Biochemist: The target is a DUF1284 domain-containing protein from Dethiobacter alkaliphilus: MLTLRAHHLLCLPRFRGRGYSEEFTANMAAVAKSLSENPRQLVRITDGPDDICDFCPHLNNRQCVNARNVKKRDRQVLAFLGLQAGESREYAFLQQRLHALKGAAFQKCCADCGWLDLCLSFAEA

The starting minibinder is: SRAARILKKLIEEVPLPPPLKVLIELLIELYEDLEMAKEMKREVEEDKTLSEKVRRRRLRILRRMIRRFTRWIPEAIPQIIEMAQ

Co-folded model of the target and the binder:
């Protein structure tokens, strides 16, 4: 059974691989493929690191606004879904509930935002 | 921003269903992000220690962020209104 950090639920259906390492991209793609092939599988939702986080160095960048918001995103997604950390649900059910979090609100929650590009520009300096 | 402060007071004082509260929190963050991006843009424009290459790249990123946040704010409001009904 896959364990997913709550805010990863927002990005998995639309992952494009930009702004991340080759290792993170490959891992994220493998998780997304498993979920698309079996969307009714149970997933455990957490507010801590999951298997995807092992390859994401941007979550530890204190100068990045997006990185500092990661824990807040987990809380927001759990609250939106009416779940506590550690609960398990069908992935398809979770995505159906998150459909109401669409448009601008969804894009704001997604990890792929302009703040990541800015954070990377500071790391190059 | 004044809008972010008003909305923060609203979610503190009015009991709201969690999905609606989350949407309002995201709107607050959009207003705060827009203000922060504008401030950072001014700082980059005024920072004489930056090379032209770094300045141009950071301004390009910040201008794109400001355009996106400016567009997203009015798009989020109807979603909040619909959920509140």
């Amino acid at each position: 059974m896959l364990t997913l950090r709550a805010h990863h639920l927002l990005c998995l259906p639309r992952f494009r691989g930009r702004g991340y390492s080759e290792e993170f991209t490959a891992n994220m793609a493998a998780v997304a493929k498993s979920l698309s092939e079996n969307p009714r599988q149970l997933v455990r939702i957490t507010d801590g690191p999951d298997d995807i986080c092992d390859f994401c160095p941007h979550l530890n960048n204190r100068q990045c606004v997006n990185a500092r918001n990661v824990k807040k995103r987990d809380r927001q997604v759990l609250a939106f879904l009416g779940l506590q950390a550690g609960e398990s649900r069908e992935y398809a059910f979770l995505q159906q509930r998150l459909h109401a979090l669409k448009g601008a609100a969804f894009q704001k929650c997604c990890a792929d935002c302009g703040w990541l590009d800015l954070c990377l520009s500071f790391a190059e300096a | 921003s004044r809008a972010a402060r008003i909305l923060k007071k609203l979610i503190e004082e009015v009991p709201l269903p969690p999905p609606l509260k989350v949407l309002i929190e995201l709107l607050i963050e959009l207003y705060e992000d827009l203000e922060m991006a504008k401030e950072m843009k001014r700082e980059v424009e005024e920072d004489k220690t930056l090379s032209e290459k770094v300045r141009r790249r950071r301004l390009r990123i910040l201008r794109r962020m400001i355009r996106r946040f400016t567009r997203w704010i009015p798009e989020a409001i109807p979603q909040i209104i619909e959920m509140a009904q």

Structural biologist: All structures and binding outcomes here are computed predictions, with nothing measured in an assay.

Biochemist: The first round mutates the binder's second helix with Leu23→Trp/Asp33→Gln. Leu23 touches target Leu101, while Asp33 salt-bridges target Lys108 and hydrogen-bonds to Trp115. What is the net effect?

Structural biologist: A net loss in predicted binding, with no reliable placement on the target. Glutamine gives up the charge pairing, and tryptophan may be too large.

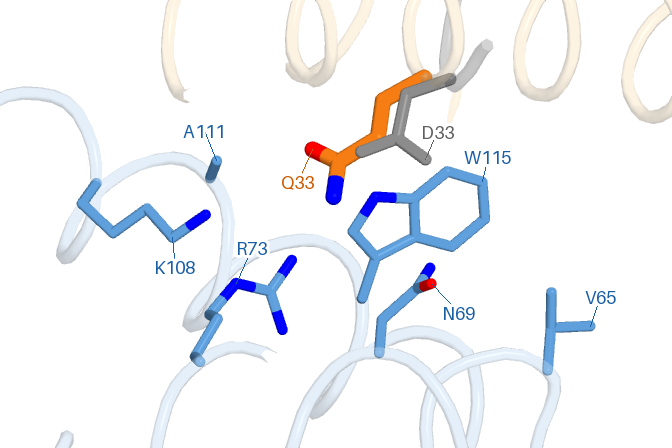
Asp33→Gln near target Lys108 and Trp115, with the old side chain gray, the new one orange and target residues blue. Here and below, any dashes link polar atoms that lie close in one sampled model; the text counts only contacts that most of the models share.

Biochemist: Leu26 rests against target Ala105 and Cys109, and Ala37 grazes Trp115. Briefly, Leu26→Phe/Ala37→His and binding?

Structural biologist: Predicted to impair it. The binder's position becomes uncertain, and either ring might crowd the interface.

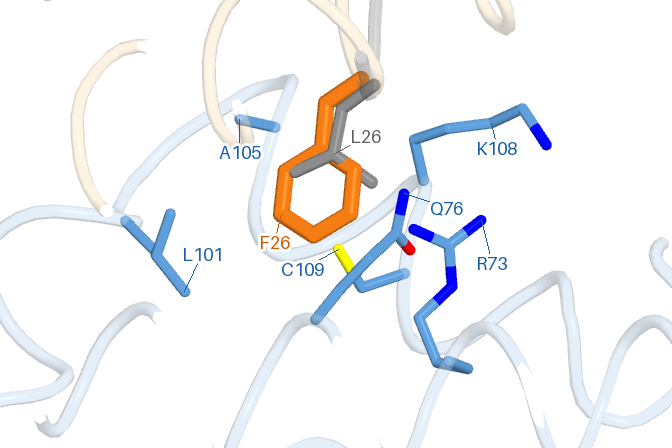
Leu26→Phe near target Ala105 and Cys109.

Biochemist: Should I prioritize Glu29→Tyr/Met65→Tyr? Glu29 salt-bridges target Lys72, Arg73 and Lys108 and hydrogen-bonds to Gln76. Met65, in the binder's third helix, meets target Gly114 and Trp115.

Structural biologist: No, predicted binding falls sharply and no convincing complex emerges. Removing an acid from that basic cluster is plausibly costly.

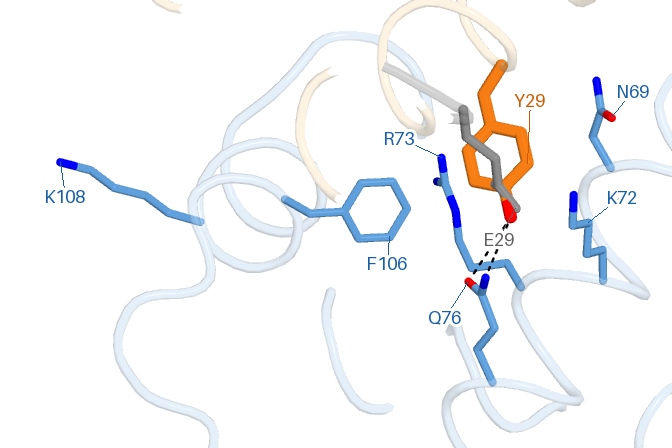
Glu29→Tyr near target Lys72, Arg73 and Lys108.

Biochemist: What is the net effect of Pro19→Trp/Asp33→Gln/Ile61→His? Besides Asp33's contacts, Pro19 touches target Phe80, and Ile61 touches Asp117 and Leu118.

Structural biologist: A predicted loss, with the docking unresolved. Asp33's charge goes again, but the other mutations could be responsible.

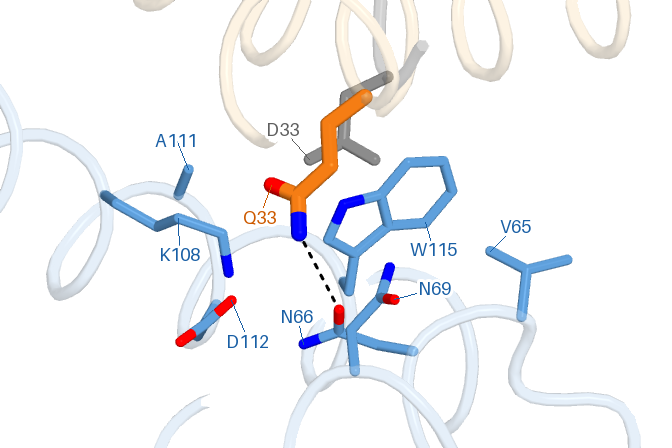
Asp33→Gln near target Lys108, Asp112 and Trp115.

Biochemist: Val22 lies against target Gln76 and Phe80, Glu25 bonds with Arg75 and Gln76, and Ala37 skims Trp115. How does Val22→Trp/Glu25→Gln/Ala37→Trp affect binding?

Structural biologist: It is expected to impair it. No dependable arrangement appears, perhaps because of added bulk and the missing charge.

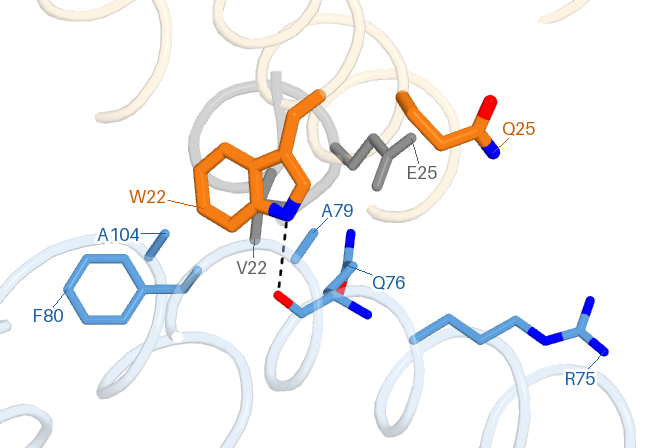
Val22→Trp/Glu25→Gln near target Arg75, Gln76 and Phe80.

Biochemist: Is Glu29→Asp/Leu30→Tyr worth prioritizing? Glu29 faces the target's basic cluster, and Leu30 leans on its Lys108.

Structural biologist: No, computed binding drops and the placement is doubtful. Aspartate keeps the charge but may fall short, or tyrosine may not fit.

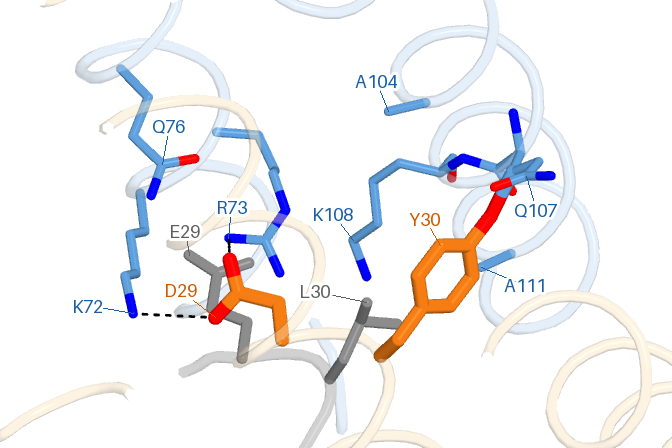
Glu29→Asp/Leu30→Tyr near target Lys72, Arg73 and Lys108.

Biochemist: Pro18 only brushes target Ala79, as Glu75 does Ala104. What is the net result of Pro18→Phe/Glu75→Asp?

Structural biologist: A loss in modelled binding, without a trustworthy pose. Such faint contacts don't explain it.

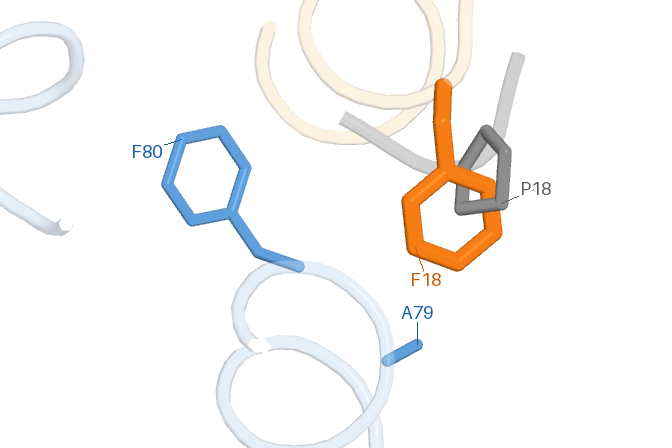
Pro18→Phe near target Ala79 and Phe80.

Biochemist: Glu25 pairs with target Arg75, and Gln79 hydrogen-bonds to the backbone of target Lys102. Briefly, Glu25→Trp/Gln79→Glu?

Structural biologist: Predicted binding suffers, and the complex is poorly defined. Losing the salt bridge is one possible cause.

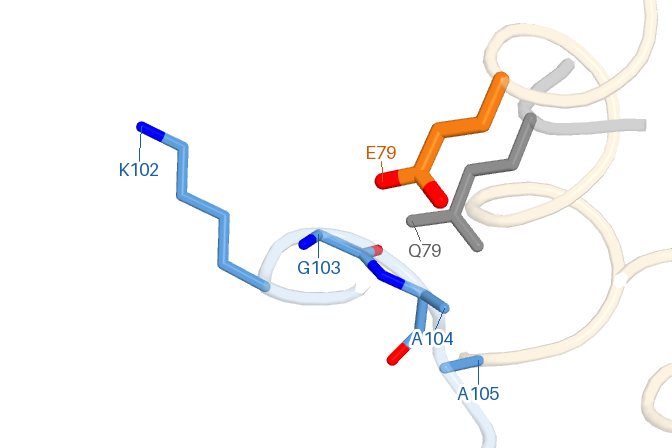
Gln79→Glu near target Lys102, Gly103 and Ala104.

Biochemist: Should I favor Arg57→Phe/Arg58→Ala? Arg57 salt-bridges target Glu124, and Arg58 lies on Phe122.

Structural biologist: No particular reason, since predicted binding is about unchanged and the baseline stays. Phe57 meets target Ser121, while Ala58 and Val54 touch Phe122. Contacts from binder Met40, Arg64 and Phe69 disappear, so gains and losses may cancel.

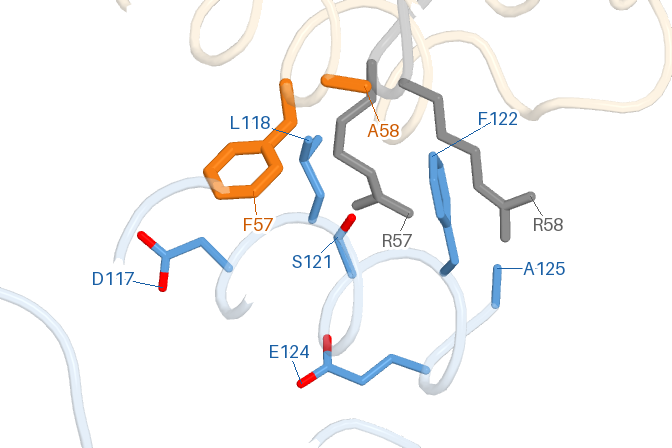
Arg57→Phe/Arg58→Ala near target Ser121, Phe122 and Glu124.

Biochemist: Glu25 and Glu29 both pair with basic target residues, and Ala37 borders target Trp115. What is the net effect of Glu25→Trp/Glu29→Gln/Ala37→Ile?

Structural biologist: A large predicted loss, with no credible docking. Stripping both acids probably spoils the charge match.

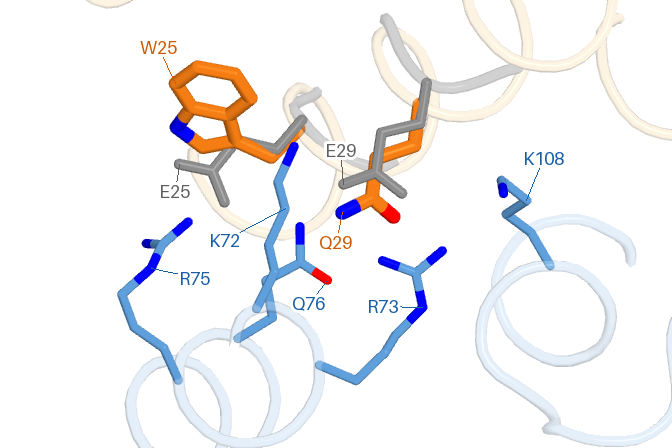
Glu25→Trp/Glu29→Gln, laid onto the earlier design's pose, near target Lys72, Arg73 and Arg75.

Biochemist: What does Pro19→Leu/Asp33→Glu do to binding? Pro19 adjoins target Phe80, and Asp33 engages Lys108 and Trp115.

Structural biologist: It weakens it in the prediction, leaving the pose uncertain. The charge survives, so side-chain length or proline's shape may matter.

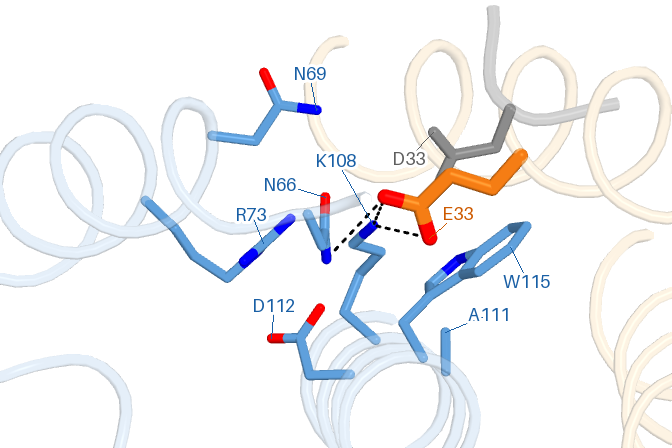
Asp33→Glu near target Lys108 and Trp115.

Biochemist: Would you prioritize Leu26→Phe/Glu29→Asn? Leu26 covers target Ala105 and Cys109, beside Glu29's salt bridges.

Structural biologist: No, expected binding falls, with no firm placement. Every Glu29 replacement has lost, suggesting both length and charge count, though none comes alone.

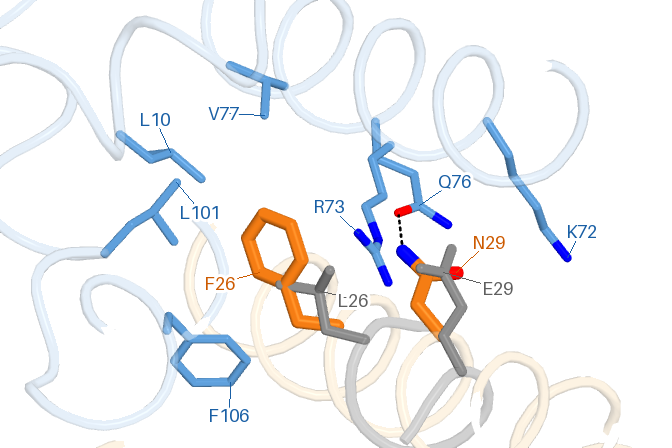
Leu26→Phe/Glu29→Asn near target Lys72, Arg73 and Leu101.

Biochemist: Met65 contacts target Gly114 and Trp115, while Ala76 hardly reaches Ala104. What is the net effect of Met65→Thr/Ala76→Leu?

Structural biologist: A large gain in predicted binding, making this the baseline. Thr65 still touches target Trp115, and Leu76 reaches Ala105, perhaps filling a nonpolar gap. Binder Ala37 settles against target Trp115 and Arg58 against Leu118, although Arg57 and Arg64 lose their salt bridges. Neither mutation can take sole credit.

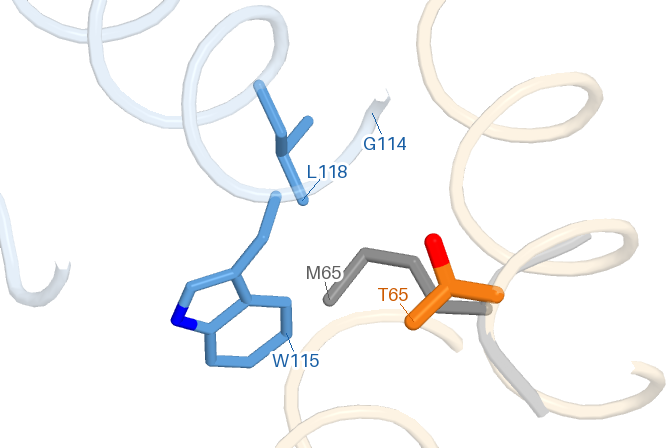
Met65→Thr near target Gly114, Trp115 and Leu118.

Biochemist: On this baseline, Leu26 touches target Ala105 and Cys109, Arg58 meets Leu118, Phe122 and the Ser121 backbone, and Met83 touches Phe80. Briefly, Leu26→Phe/Arg58→Gln/Met83→Glu?

Structural biologist: It greatly impairs predicted binding. Phe26 trades target Cys109 for Arg73 and Gln76, Gln58 just grazes Ser121, and Glu83 finds no lasting partner. Binder Arg57 regains its salt bridge, but Glu29 loses target Lys108. The ring may displace that lysine, and an acid probably suits Phe80 poorly.

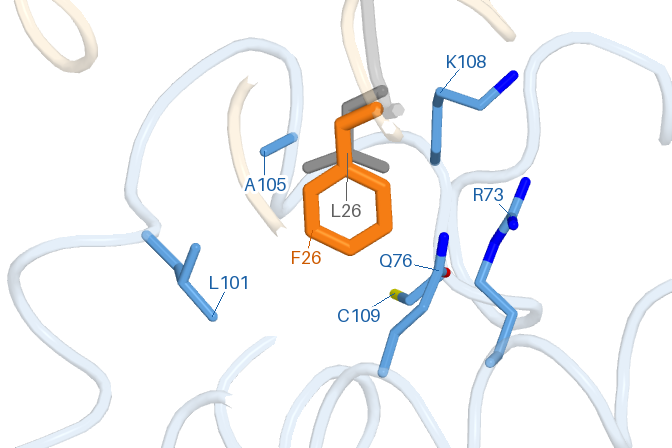
Leu26→Phe near target Arg73, Gln76 and Ala105.

Biochemist: Should I prioritize Leu26→Ile/Pro78→Met/Gln79→Glu? Leu26 has those same partners, Pro78 has no consistent one, and Gln79 hydrogen-bonds to the target backbone at Lys102 and Ala104.

Structural biologist: Yes, predicted binding rises, and all three carry forward. Ile26 adds target Lys108, which binder Asp33 also nestles against, while Met78 stays uninvolved. Glu79 lies against target Gly103 and Ala104 and hydrogen-bonds to the Ala104 and Ala105 backbone. An acid should suit the free amides at the start of that helix, though the same mutation lost earlier alongside Glu25→Trp.

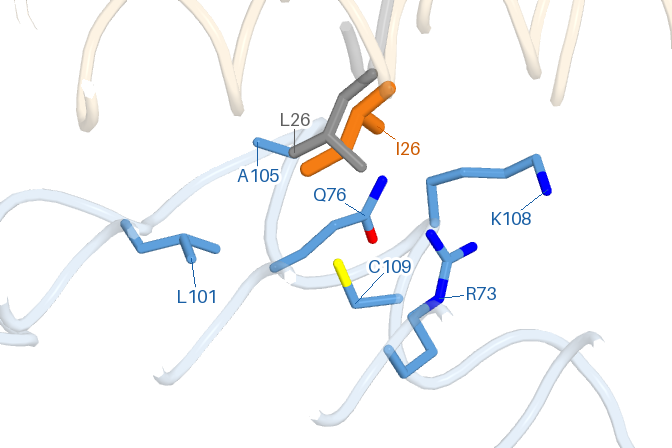
Leu26→Ile near target Ala105, Lys108 and Cys109.

Biochemist: Val22 sits on target Gln76 and Phe80, and Thr65 on Trp115. What is the net effect of Val22→Thr/Thr65→Arg?

Structural biologist: A predicted gain, so the baseline takes both. Thr22 touches target Ala79 and Phe80 and hydrogen-bonds to their backbone, while Arg65 has no stable contact. The binder shifts, bringing Pro18 to target Gly82, Leu23 to Phe80 and Glu29 snugly against Lys108. Glu29 leaves target Arg73, and Asp33 and Met36 lift off Trp115. Threonine adds a hydroxyl to a valine-like shape, which may help, but Arg65 could also drive the shift.

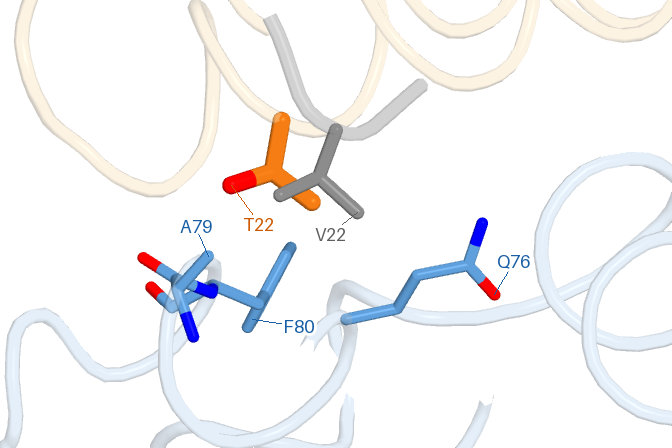
Val22→Thr near target Gln76, Ala79 and Phe80.

Biochemist: Leu23 now rests on target Phe80, and Arg64 again salt-bridges Asp117. How does Leu23→Gln/Arg64→Leu affect binding?

Structural biologist: Modelled binding is badly impaired. Gln23 only skims target Phe80, Ala100, Leu101 and Ala105, and Leu64 keeps no partner. Binder Glu29 recovers target Arg73, but Pro18, Thr22 and Asp33 lose contacts. A polar group in that greasy patch and the broken salt bridge may both hurt.

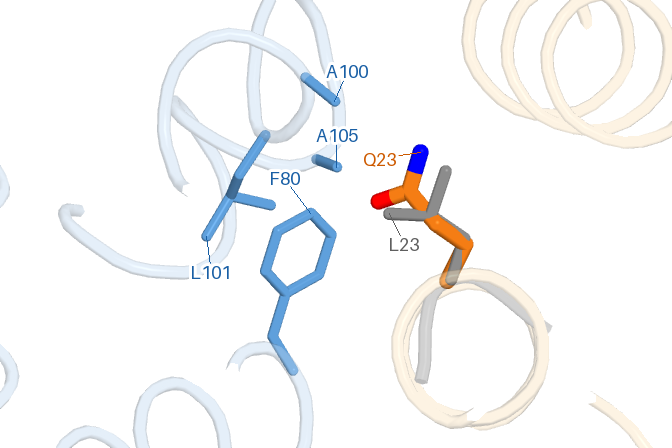
Leu23→Gln near target Phe80, Leu101 and Ala105.

Biochemist: Does Leu76→Met/Glu79→Asn deserve priority? Leu76 touches target Ala105, and Glu79 holds the Ala104 and Ala105 backbone.

Structural biologist: No, predicted binding falls. Met76 touches both alanines and binder Glu75 gains target Ala104, but Asn79 merely brushes Lys102 and Ala104. Ile26 leaves target Cys109, while Glu29 and Asp33 loosen against Lys108. The shorter, neutral asparagine probably cannot maintain the backbone bonds.

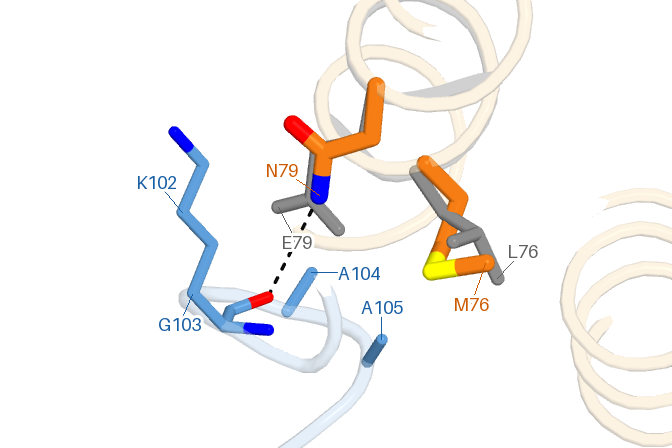
Leu76→Met/Glu79→Asn near target Lys102, Ala104 and Ala105.

Biochemist: Which design is best overall?

Structural biologist: The baseline carrying Val22→Thr/Leu26→Ile/Met65→Arg/Ala76→Leu/Pro78→Met/Gln79→Glu, with a confidently modelled interface and far better predicted binding than the start: SRAARILKKLIEEVPLPPPLKTLIEILIELYEDLEMAKEMKREVEEDKTLSEKVRRRRLRILRRRIRRFTRWIPELIMEIIEMAQ

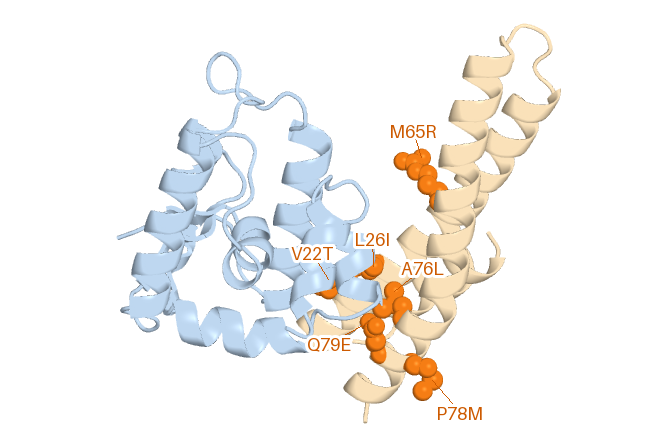
The whole final complex, with the target pale blue, the binder pale orange and side chains differing from the start as orange spheres.

Biochemist: What does this target want from a binder?

Structural biologist: The predictions favor nonpolar binder residues Pro19, Leu23 and Met83 around target Phe80, with Thr22 bonding to the nearby backbone. Target Lys108 is a hub, flanked by binder Ile26, Leu30, Phe69 and Trp72 and salt-bridged by Glu29 and Asp33. Glu29 also holds target Lys72 and Gln76, and Trp72 bonds to Gln107. Binder Leu76 and Glu79 supply nonpolar contact and hydrogen bonds at target Ala104 and Ala105, while Arg64 and Arg68 pair with target Asp117.

The predictions disfavor aromatic replacements at binder positions 19, 22, 23, 26 and 30, polar ones at 23 and 83, asparagine at 79, and changes to the acids at 25, 29 and 33. Since mutations always come in combination, each preference remains an inference.